The binder covered a face of the ribosomal silencing factor RsfS, from a Gammaproteobacteria bacterium, where hydrophobic side chains from strands and helices lay between an acidic loop and a loop bearing a phenylalanine. It was a 93-residue minibinder that met this surface mainly through its first and fourth helices.

Target sequence: MSNVDINDVKNIVLESLDNLKTQNIVMIDVSKKSNFTDCLLIGTGTSSTHIKSISNEITENLKKNGYGKLIRGVELDSEWVLIDLFDIVINLMLDDTREFYSLEKLWSAEGSYDSKVTSV

Starting binder sequence: MSRRERLLREMAMYLRHLFRRFLRAYPEEAGEKFNKELVDIMIEKFKNGDLDEAFDYFLDLVEEAGLEDNPDVILLRNILREAIDNMKEKLSQ

Predicted structure:
């Protein structure tokens, strides 16, 4: 049974990222941890103008391919752009901003604050 | 705007996004005791650098709403704690 093809959406996004030379692209499936987010995509751009351009490329290519309704929102900050596509949340960041916030680490955090089981 | 203020604002933006996605996924749980307006109060505390107060406020919201055992609420709690710890660690250096 075919449906709205999430793999087609992912391919359009990844091709857009590649075309604009986005660096260090990571896609993380969090659907087994979370019912409110399925997939994170994190990529690095070289400047505020660059991450804004990548965002525009993604949203324009999604619209051209009939996926405009999947664009829930775009949050823009000078060093961090977030694109909400329901099943995929895209985070485009400058390198030092990405390293500072460590989103991969945030989503890997588990119950350690309740006890010191994981700390020495 | 200082670097500290910008970094708090940016992480607050991300946290608000995550909590808003939770509220959309749990419309029945989103009600008088756990809603957009109350979440925004917690987010504003984070944005202002009142990090421990933001966490305590979140825990109070969860308790009042009876959501302590919701797996996604537990995940959000872990994410918020890690974000706070990260801010404290990195901004103190």
């Amino acid at each position: 049974m075919s449906n709205v093809d999430i793999n087609d959406v992912k391919n359009i996004v990844l091709e857009s990222l590649d075309n604009l030379k986005t660096q260090n692209i990571v896609m993380i499936d969090v659907s087994k941890k979370s019912n409110f987010t399925d997939c994170l995509l994190i990529g690095t751009g070289t400047s505020s103008t660059h991450i804004k351009s990548i965002s525009n490329e993604i949203t324009e290519n999604l619209k051209k391919n009939g996926y405009g309704k999947l664009i829930r929102g775009v949050e823009l900050d000078s060093e961090w752009v977030l694109i909400d596509l329901f099943d995929i949340v895209i985070n485009l960041m400058l390198d030092d901003t990405r390293e500072f916030y460590s989103l991969e680490k945030l989503w890997s955090a588990e119950g350690s604050y309740d006890s010191k089981v994981t700390s020495v | 705007m200082s670097r500290r203020e910008r970094l708090l604002r940016e992480m607050a933006m991300y946290l608000r996004h995550l909590f808003r996605r939770f509220l959309r996924a749990y419309p029945e749980e989103a009600g008088e005791k756990f809603n957009k307006e109350l979440v925004d109060i917690m987010i504003e505390k984070f944005k202002n650098g009142d990090l421990d107060e933001a966490f305590d406020y979140f825990l109070d919201l969860v308790e009042e709403a009876g959501l302590e055992d919701n797996p996604d609420v537990i995940l959000l709690r872990n994410i918020l704690r890690e974000a706070i710890d990260n801010m404290k660690e990195k901004l103190s250096q």

All structures and binding effects were predicted by a model, and experiments might show otherwise. Each variant was made from, and compared with, the best design at that point, called the parent. Mutations always refer to the binder.

E10L replaced a helix 1 glutamate that lay against target W80 and Y101, hydrogen-bonded to the latter, and sat near the like charge of target D77. The mutation was predicted to stabilize the complex and was carried forward. Leucine gave up the hydrogen bond but kept all three neighbors and also reached target E79. It probably relieved repulsion from the acidic loop while offering the aromatic rings a nonpolar partner.

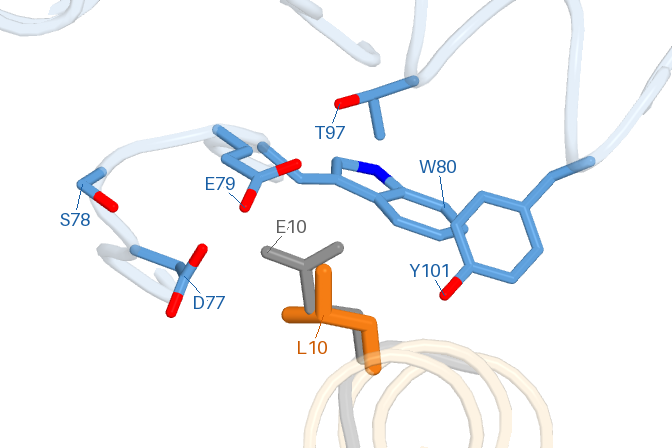
E10L beside target D77, E79, W80 and Y101, with the old side chain gray, the new one orange and target residues blue. Dashes in these pictures mark polar contacts in a single prediction; the description keeps to bonds found in a majority of the models.

L10G, M11L, E64L and N70D were introduced together. Binder L10 had spanned the acidic loop and neighboring rings, M11 had touched target Y101, and the other two had no steady target partners. The combination was computed to be unfavorable. L11 kept its contact, whereas G10 only grazed the target. Loss of leucine packing and glycine's low helix propensity were plausible causes, although no mutation was isolated.

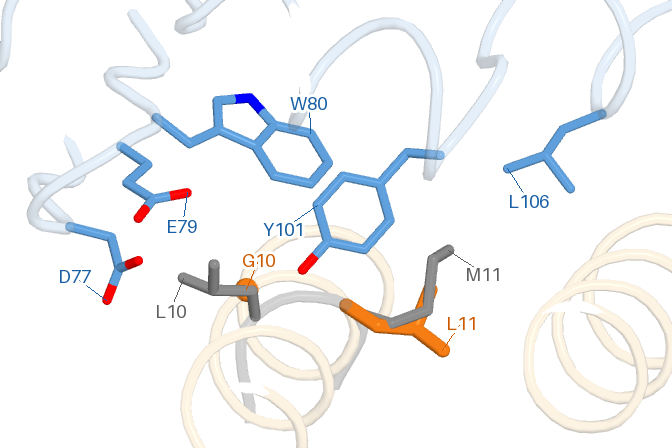
L10G and M11L with target D77, E79, W80, Y101 and L106.

Y14M exchanged a helix 1 tyrosine that rested on target W80, L82, L103 and L106 and hydrogen-bonded to W107. A large destabilization of the complex was predicted. Of these partners, methionine retained only W80 and L103. This single mutation suggested that the site favored a broad ring, a hydrogen-bonding tip, or both.

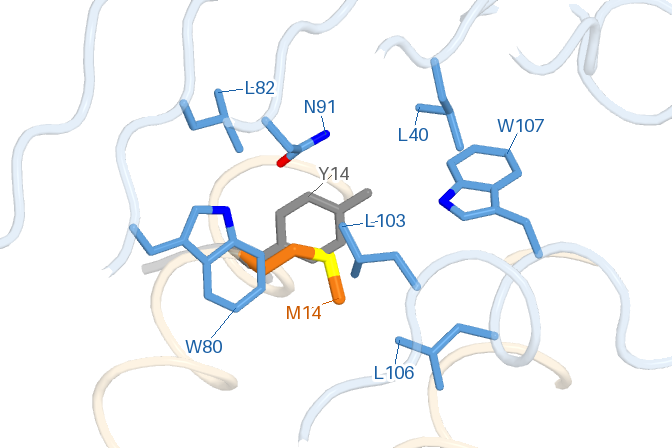
Y14M among target W80, L82, L103, L106 and W107.

Another variant combined R6I, R9I, L10M and L75E. In the parent, R6 and R9 formed salt bridges with target E79 and D77, respectively, beside binder L10, while L75 on helix 4 contacted target K33, S34, F36 and W107. The set was computed to be strongly unfavorable, and the binder could not be placed reliably. Removing the salt bridges or bringing a carboxylate to an aromatic patch might have contributed, but no dependable contacts were available to check this.

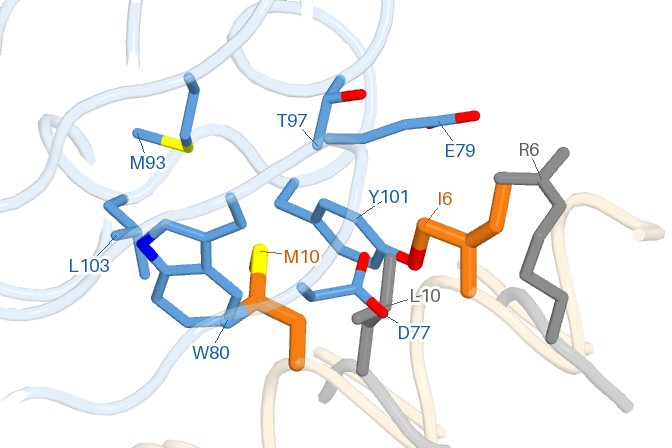
L10M and R6I with target D77, E79, W80 and Y101.

On helix 4, E82N shortened a glutamate that leaned on target L106. The predicted stability of the complex was essentially unchanged, and the parent was retained. Asparagine hydrogen-bonded to the backbone of the same residue, apparently trading one modest interaction for another.

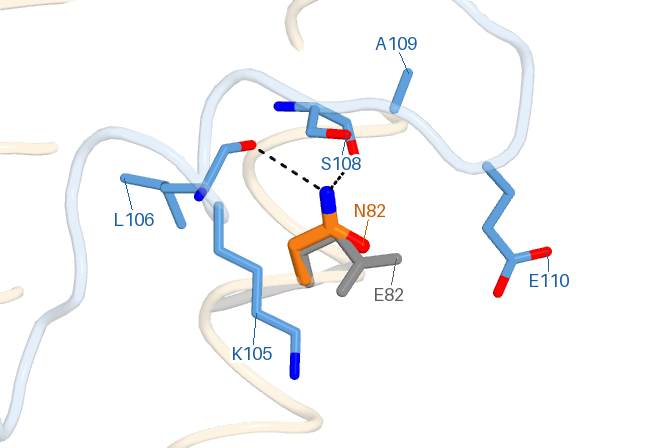
E82N near target K105, L106 and S108.

Y26L altered a binder loop residue that only brushed target N35. It was computed to be neutral and was not kept. Leucine found no consistent partner, and the tyrosine had probably contributed little at this edge.

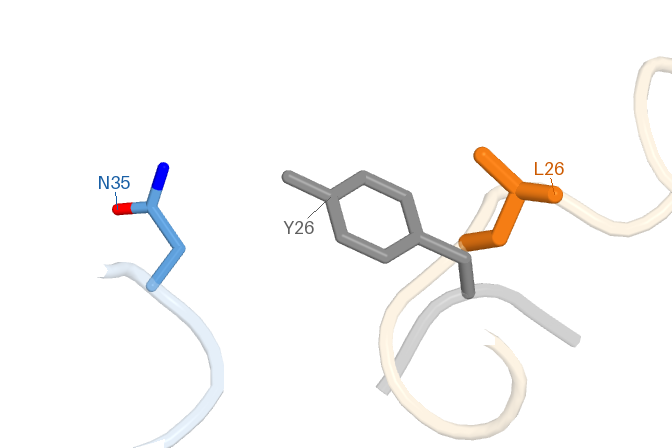
Y26L beside target N35.

R9Y, H17M, L76Y and N86F involved both interface helices. Binder R9 had paired with target D77, and H17 had lain across target L82, D84 and V89. Binder L76 had touched target F36, and N86 had hydrogen-bonded to the backbone of target F100. Together the mutations were predicted to destabilize the complex greatly. The binder shifted, leaving Y9 and Y76 without steady contacts and M17 with only target V89, although binder F86 lay against target F100 and Y101. The new aromatic packing apparently did not offset the losses, whose separate costs were unknown.

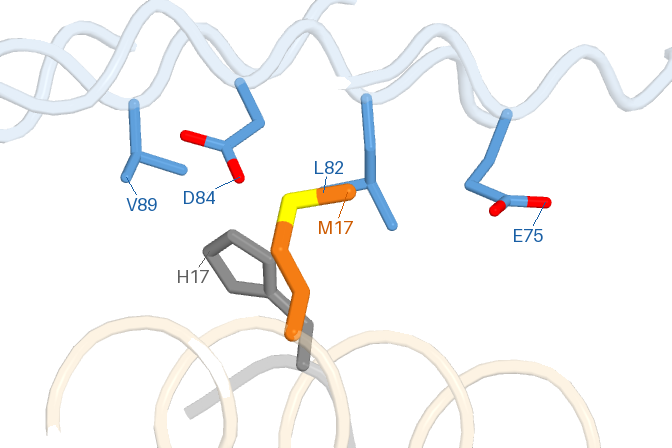
H17M with target E75, L82, D84 and V89.

R6K, L10F, M13W and Y14F all fell on helix 1. There, R6 had paired with target E79, while L10, M13 and Y14 had surrounded target W80, with Y14 also bonding to target W107. The computed effect was highly unfavorable. The new rings all contacted target W80, and W13 hydrogen-bonded to target E75, but K6 lost the salt bridge and F14 lacked the bonding hydroxyl. The result echoed Y14M, although crowding by the larger side chains could also have explained it.

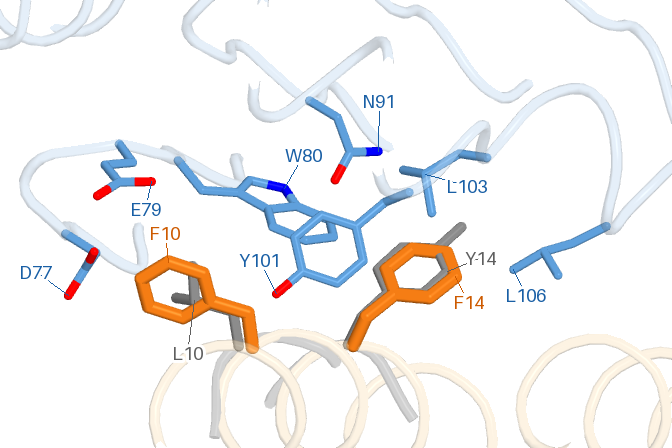
Y14F and L10F with target D77, W80, Y101, L103 and L106.

R24S removed a helix 1 arginine that formed a salt bridge with target D84 but lay near the positive charge of target R72. Neither stabilization nor destabilization was predicted, so arginine stayed. Serine hydrogen-bonded to target R72, and the loss of both an attraction and a repulsion may have balanced out.

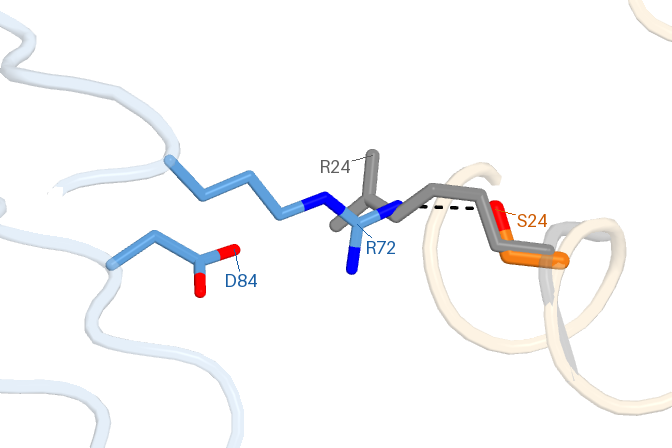
R24S beside target R72 and D84.

F22Y, A25L, L76M and L91T were tested as a group. The first three positions had all contacted target F36, while L91 had skimmed target F100. The group was predicted to destabilize the complex severely, and no reliable binding arrangement emerged. Overfilling the space around target F36 was one possibility, unconfirmed by contacts.

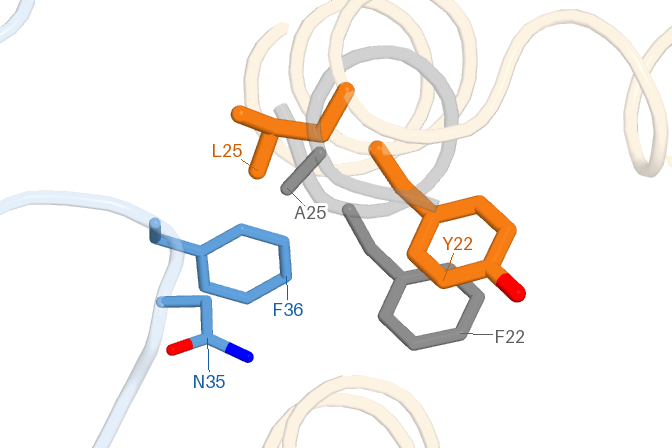
A25L and F22Y near target N35 and F36.

M11Y and M13Y were combined with D72L and I79V. On helix 1, M11 had touched target Y101, and M13 target E75 and W80. On helix 4, D72 had hydrogen-bonded to the side chain and backbone of target N35, and I79 had rested on target L106 and W107. This variant was computed to be very unfavorable. In a shifted pose, the tyrosines bonded to target D84 and the backbone of target Y101, but L72 kept only target F36 and V79 only target W107. Losing the polar attachment to the loop and enlarging helix 1 residues may both have unseated the binder.

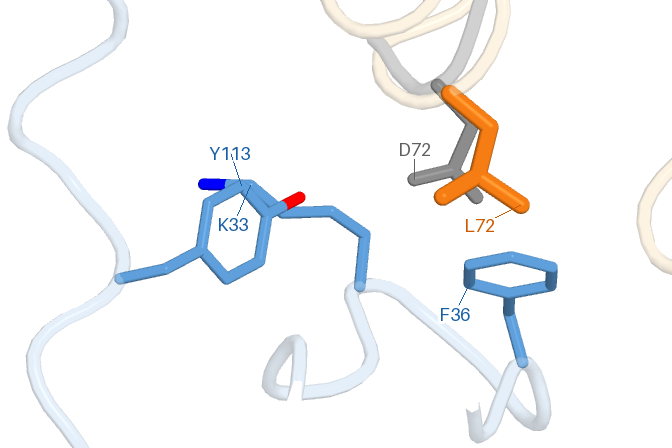
D72L with target K33, F36 and Y113, the old binder superposed on the new pose.

R9H replaced the helix 1 arginine paired with target D77. The computed effect was negligible, and the parent stood. Histidine made no lasting target contact, which suggested that this salt bridge was dispensable on its own.

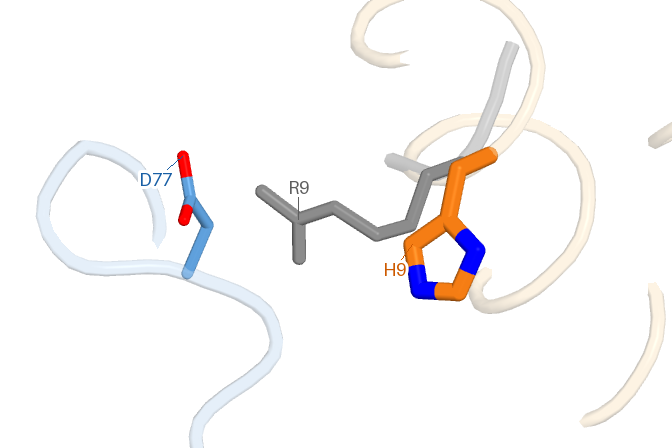
R9H near target D77.

Early in helix 1, L7Q changed a leucine that lay against target F100 and Y101 and bonded to Y101 through its own backbone. The complex was predicted to be about as stable as before, and leucine was retained. Glutamine preserved the packing against target F100 and the backbone bond, which probably explained the tolerance.

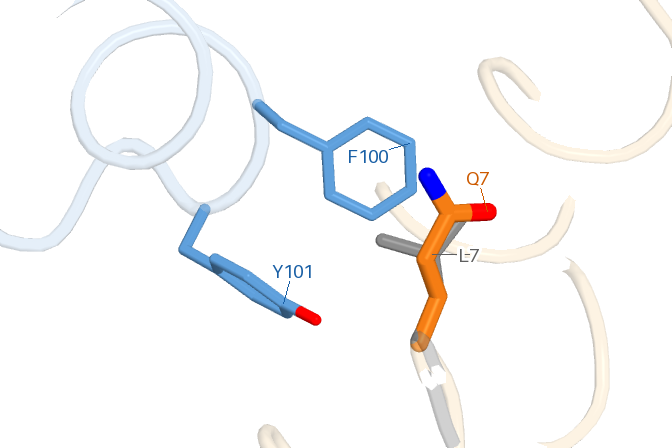
L7Q with target F100 and Y101.

R6D, L10F, D72L and M87V spanned the interface. Binder R6 and L10 had contacted the acidic loop, D72 had bonded to target N35, and M87 had touched target F100. A strongly unfavorable effect was computed, with the binder's placement left uncertain. Aspartate may have been repelled by the acidic loop, and leucine could not supply the side-chain bonds to target N35. L10F and D72L had each appeared in another unfavorable set, but neither was tested alone.

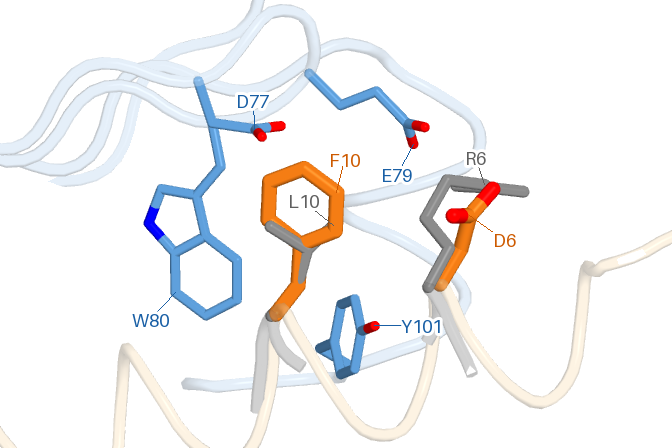
L10F and R6D with target D77, E79, W80 and Y101, the variant superposed on the earlier design's pose.

R21D reversed a charge on helix 1. The arginine had formed a salt bridge with target D84, hydrogen-bonded to target T37 and the backbones of F36 and F86, and lain against target F36 and V89. This mutation alone was predicted to destabilize the complex greatly. Aspartate still touched target F36 and paired with target R72, but it lost the hydrogen bonds and faced the like charge of target D84. The site appeared to need arginine's reach, positive charge and hydrogen-bond donors.

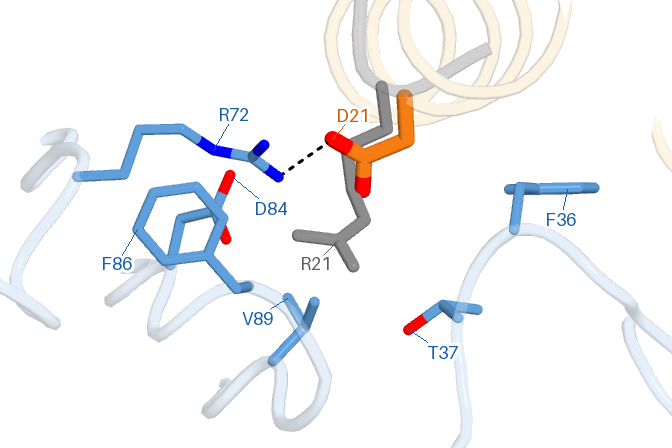
R21D among target F36, T37, R72, D84, F86 and V89.

N86R lengthened the helix 4 residue bonded to the backbone of target F100. It was computed to be neither favorable nor unfavorable and was not adopted. Arginine made only glancing contact with target F100, S102 and K105, and binder K90 also lost its bond to target F100. These peripheral bonds seemed to matter little.

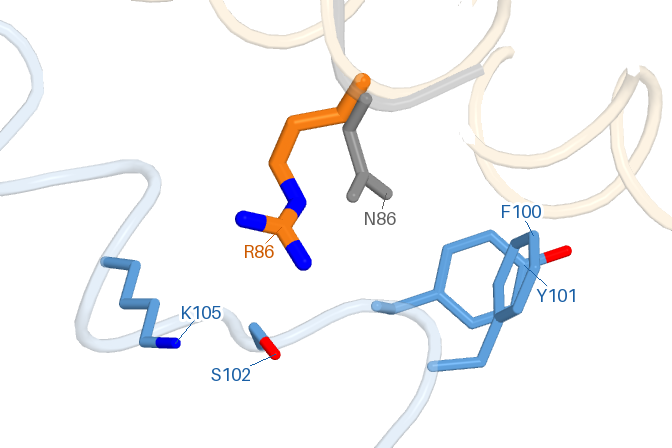
N86R near target F100, S102 and K105.

L18W enlarged a helix 1 leucine that touched target F36 and W107. No appreciable change in stability was predicted, and leucine remained. Tryptophan additionally reached target T37, L40 and V89, but binder L10, M13 and H17 each lost some packing, so the local gain may have been offset along the helix.

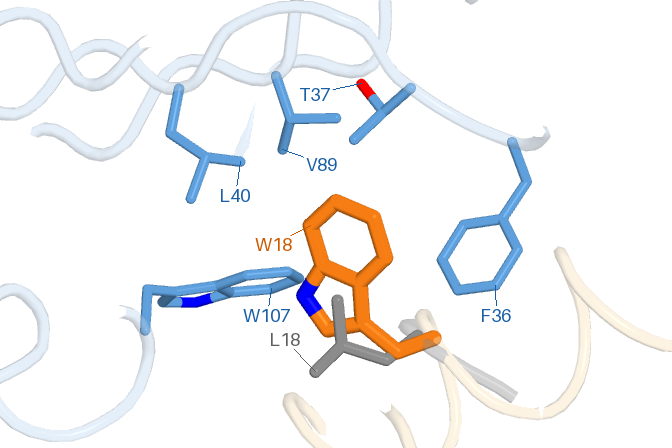
L18W among target F36, T37, L40, V89 and W107.

R6Y, M13R, A25V and E82K were made together. Binder R6 had paired with target E79, M13 had lain on target E75 and W80, A25 on target F36, and E82 on target L106. The combination was computed to be favorable and became the parent. R13 formed a salt bridge with target E75 and hydrogen-bonded to the backbones of target E75 and W80. Y6 bonded to target D77, while binder R3 took over the salt bridge to target E79. V25 stayed on target F36, and K82 bonded to the backbones of target K105 and S108. The added polar contacts plausibly outweighed losses such as the binder R9 salt bridge, but no single mutation could be credited.

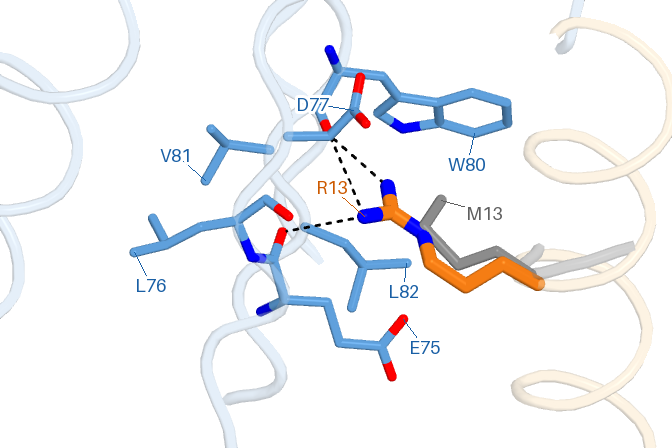
M13R with target E75, D77, W80 and L82.

The best design thus carried R6Y, E10L, M13R, A25V and E82K. Its complex was predicted to be far more stable than that of the starting binder, and its interface was modelled with confidence.

Final binder sequence: MSRREYLLRLMARYLRHLFRRFLRVYPEEAGEKFNKELVDIMIEKFKNGDLDEAFDYFLDLVEEAGLEDNPDVILLRNILRKAIDNMKEKLSQ

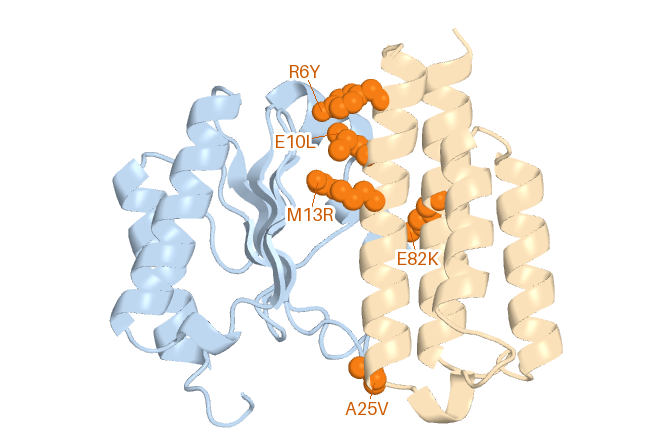
The whole final complex, with the target pale blue, the binder pale orange and side chains that differ from the start as orange spheres.

Overall, the predictions favored a binder anchored by tyrosine at position 14, in the hydrophobic patch around target W80 and W107, and arginine at position 21, between target D84 and the F36 loop. At position 10, beside the acidic loop, they preferred leucine to glutamate. Evidence from combined mutations was less direct, but supported tyrosine at 6, arginine at 13 and lysine at 82 as hydrogen-bonding partners. It also supported keeping binder H17 on the target strands, D72 on target N35, and closely fitting nonpolar residues at 22, 25, 75, 76 and 79 around target F36 and W107. Binder positions 7, 9, 18, 24, 26 and 86 tolerated the single mutations tried, without predicted gain. The predictions argued against removing either anchor or placing acidic side chains beside target D77 or D84 and, more tentatively, against glycine at position 10 or enlarging several residues at once around target W80 or F36.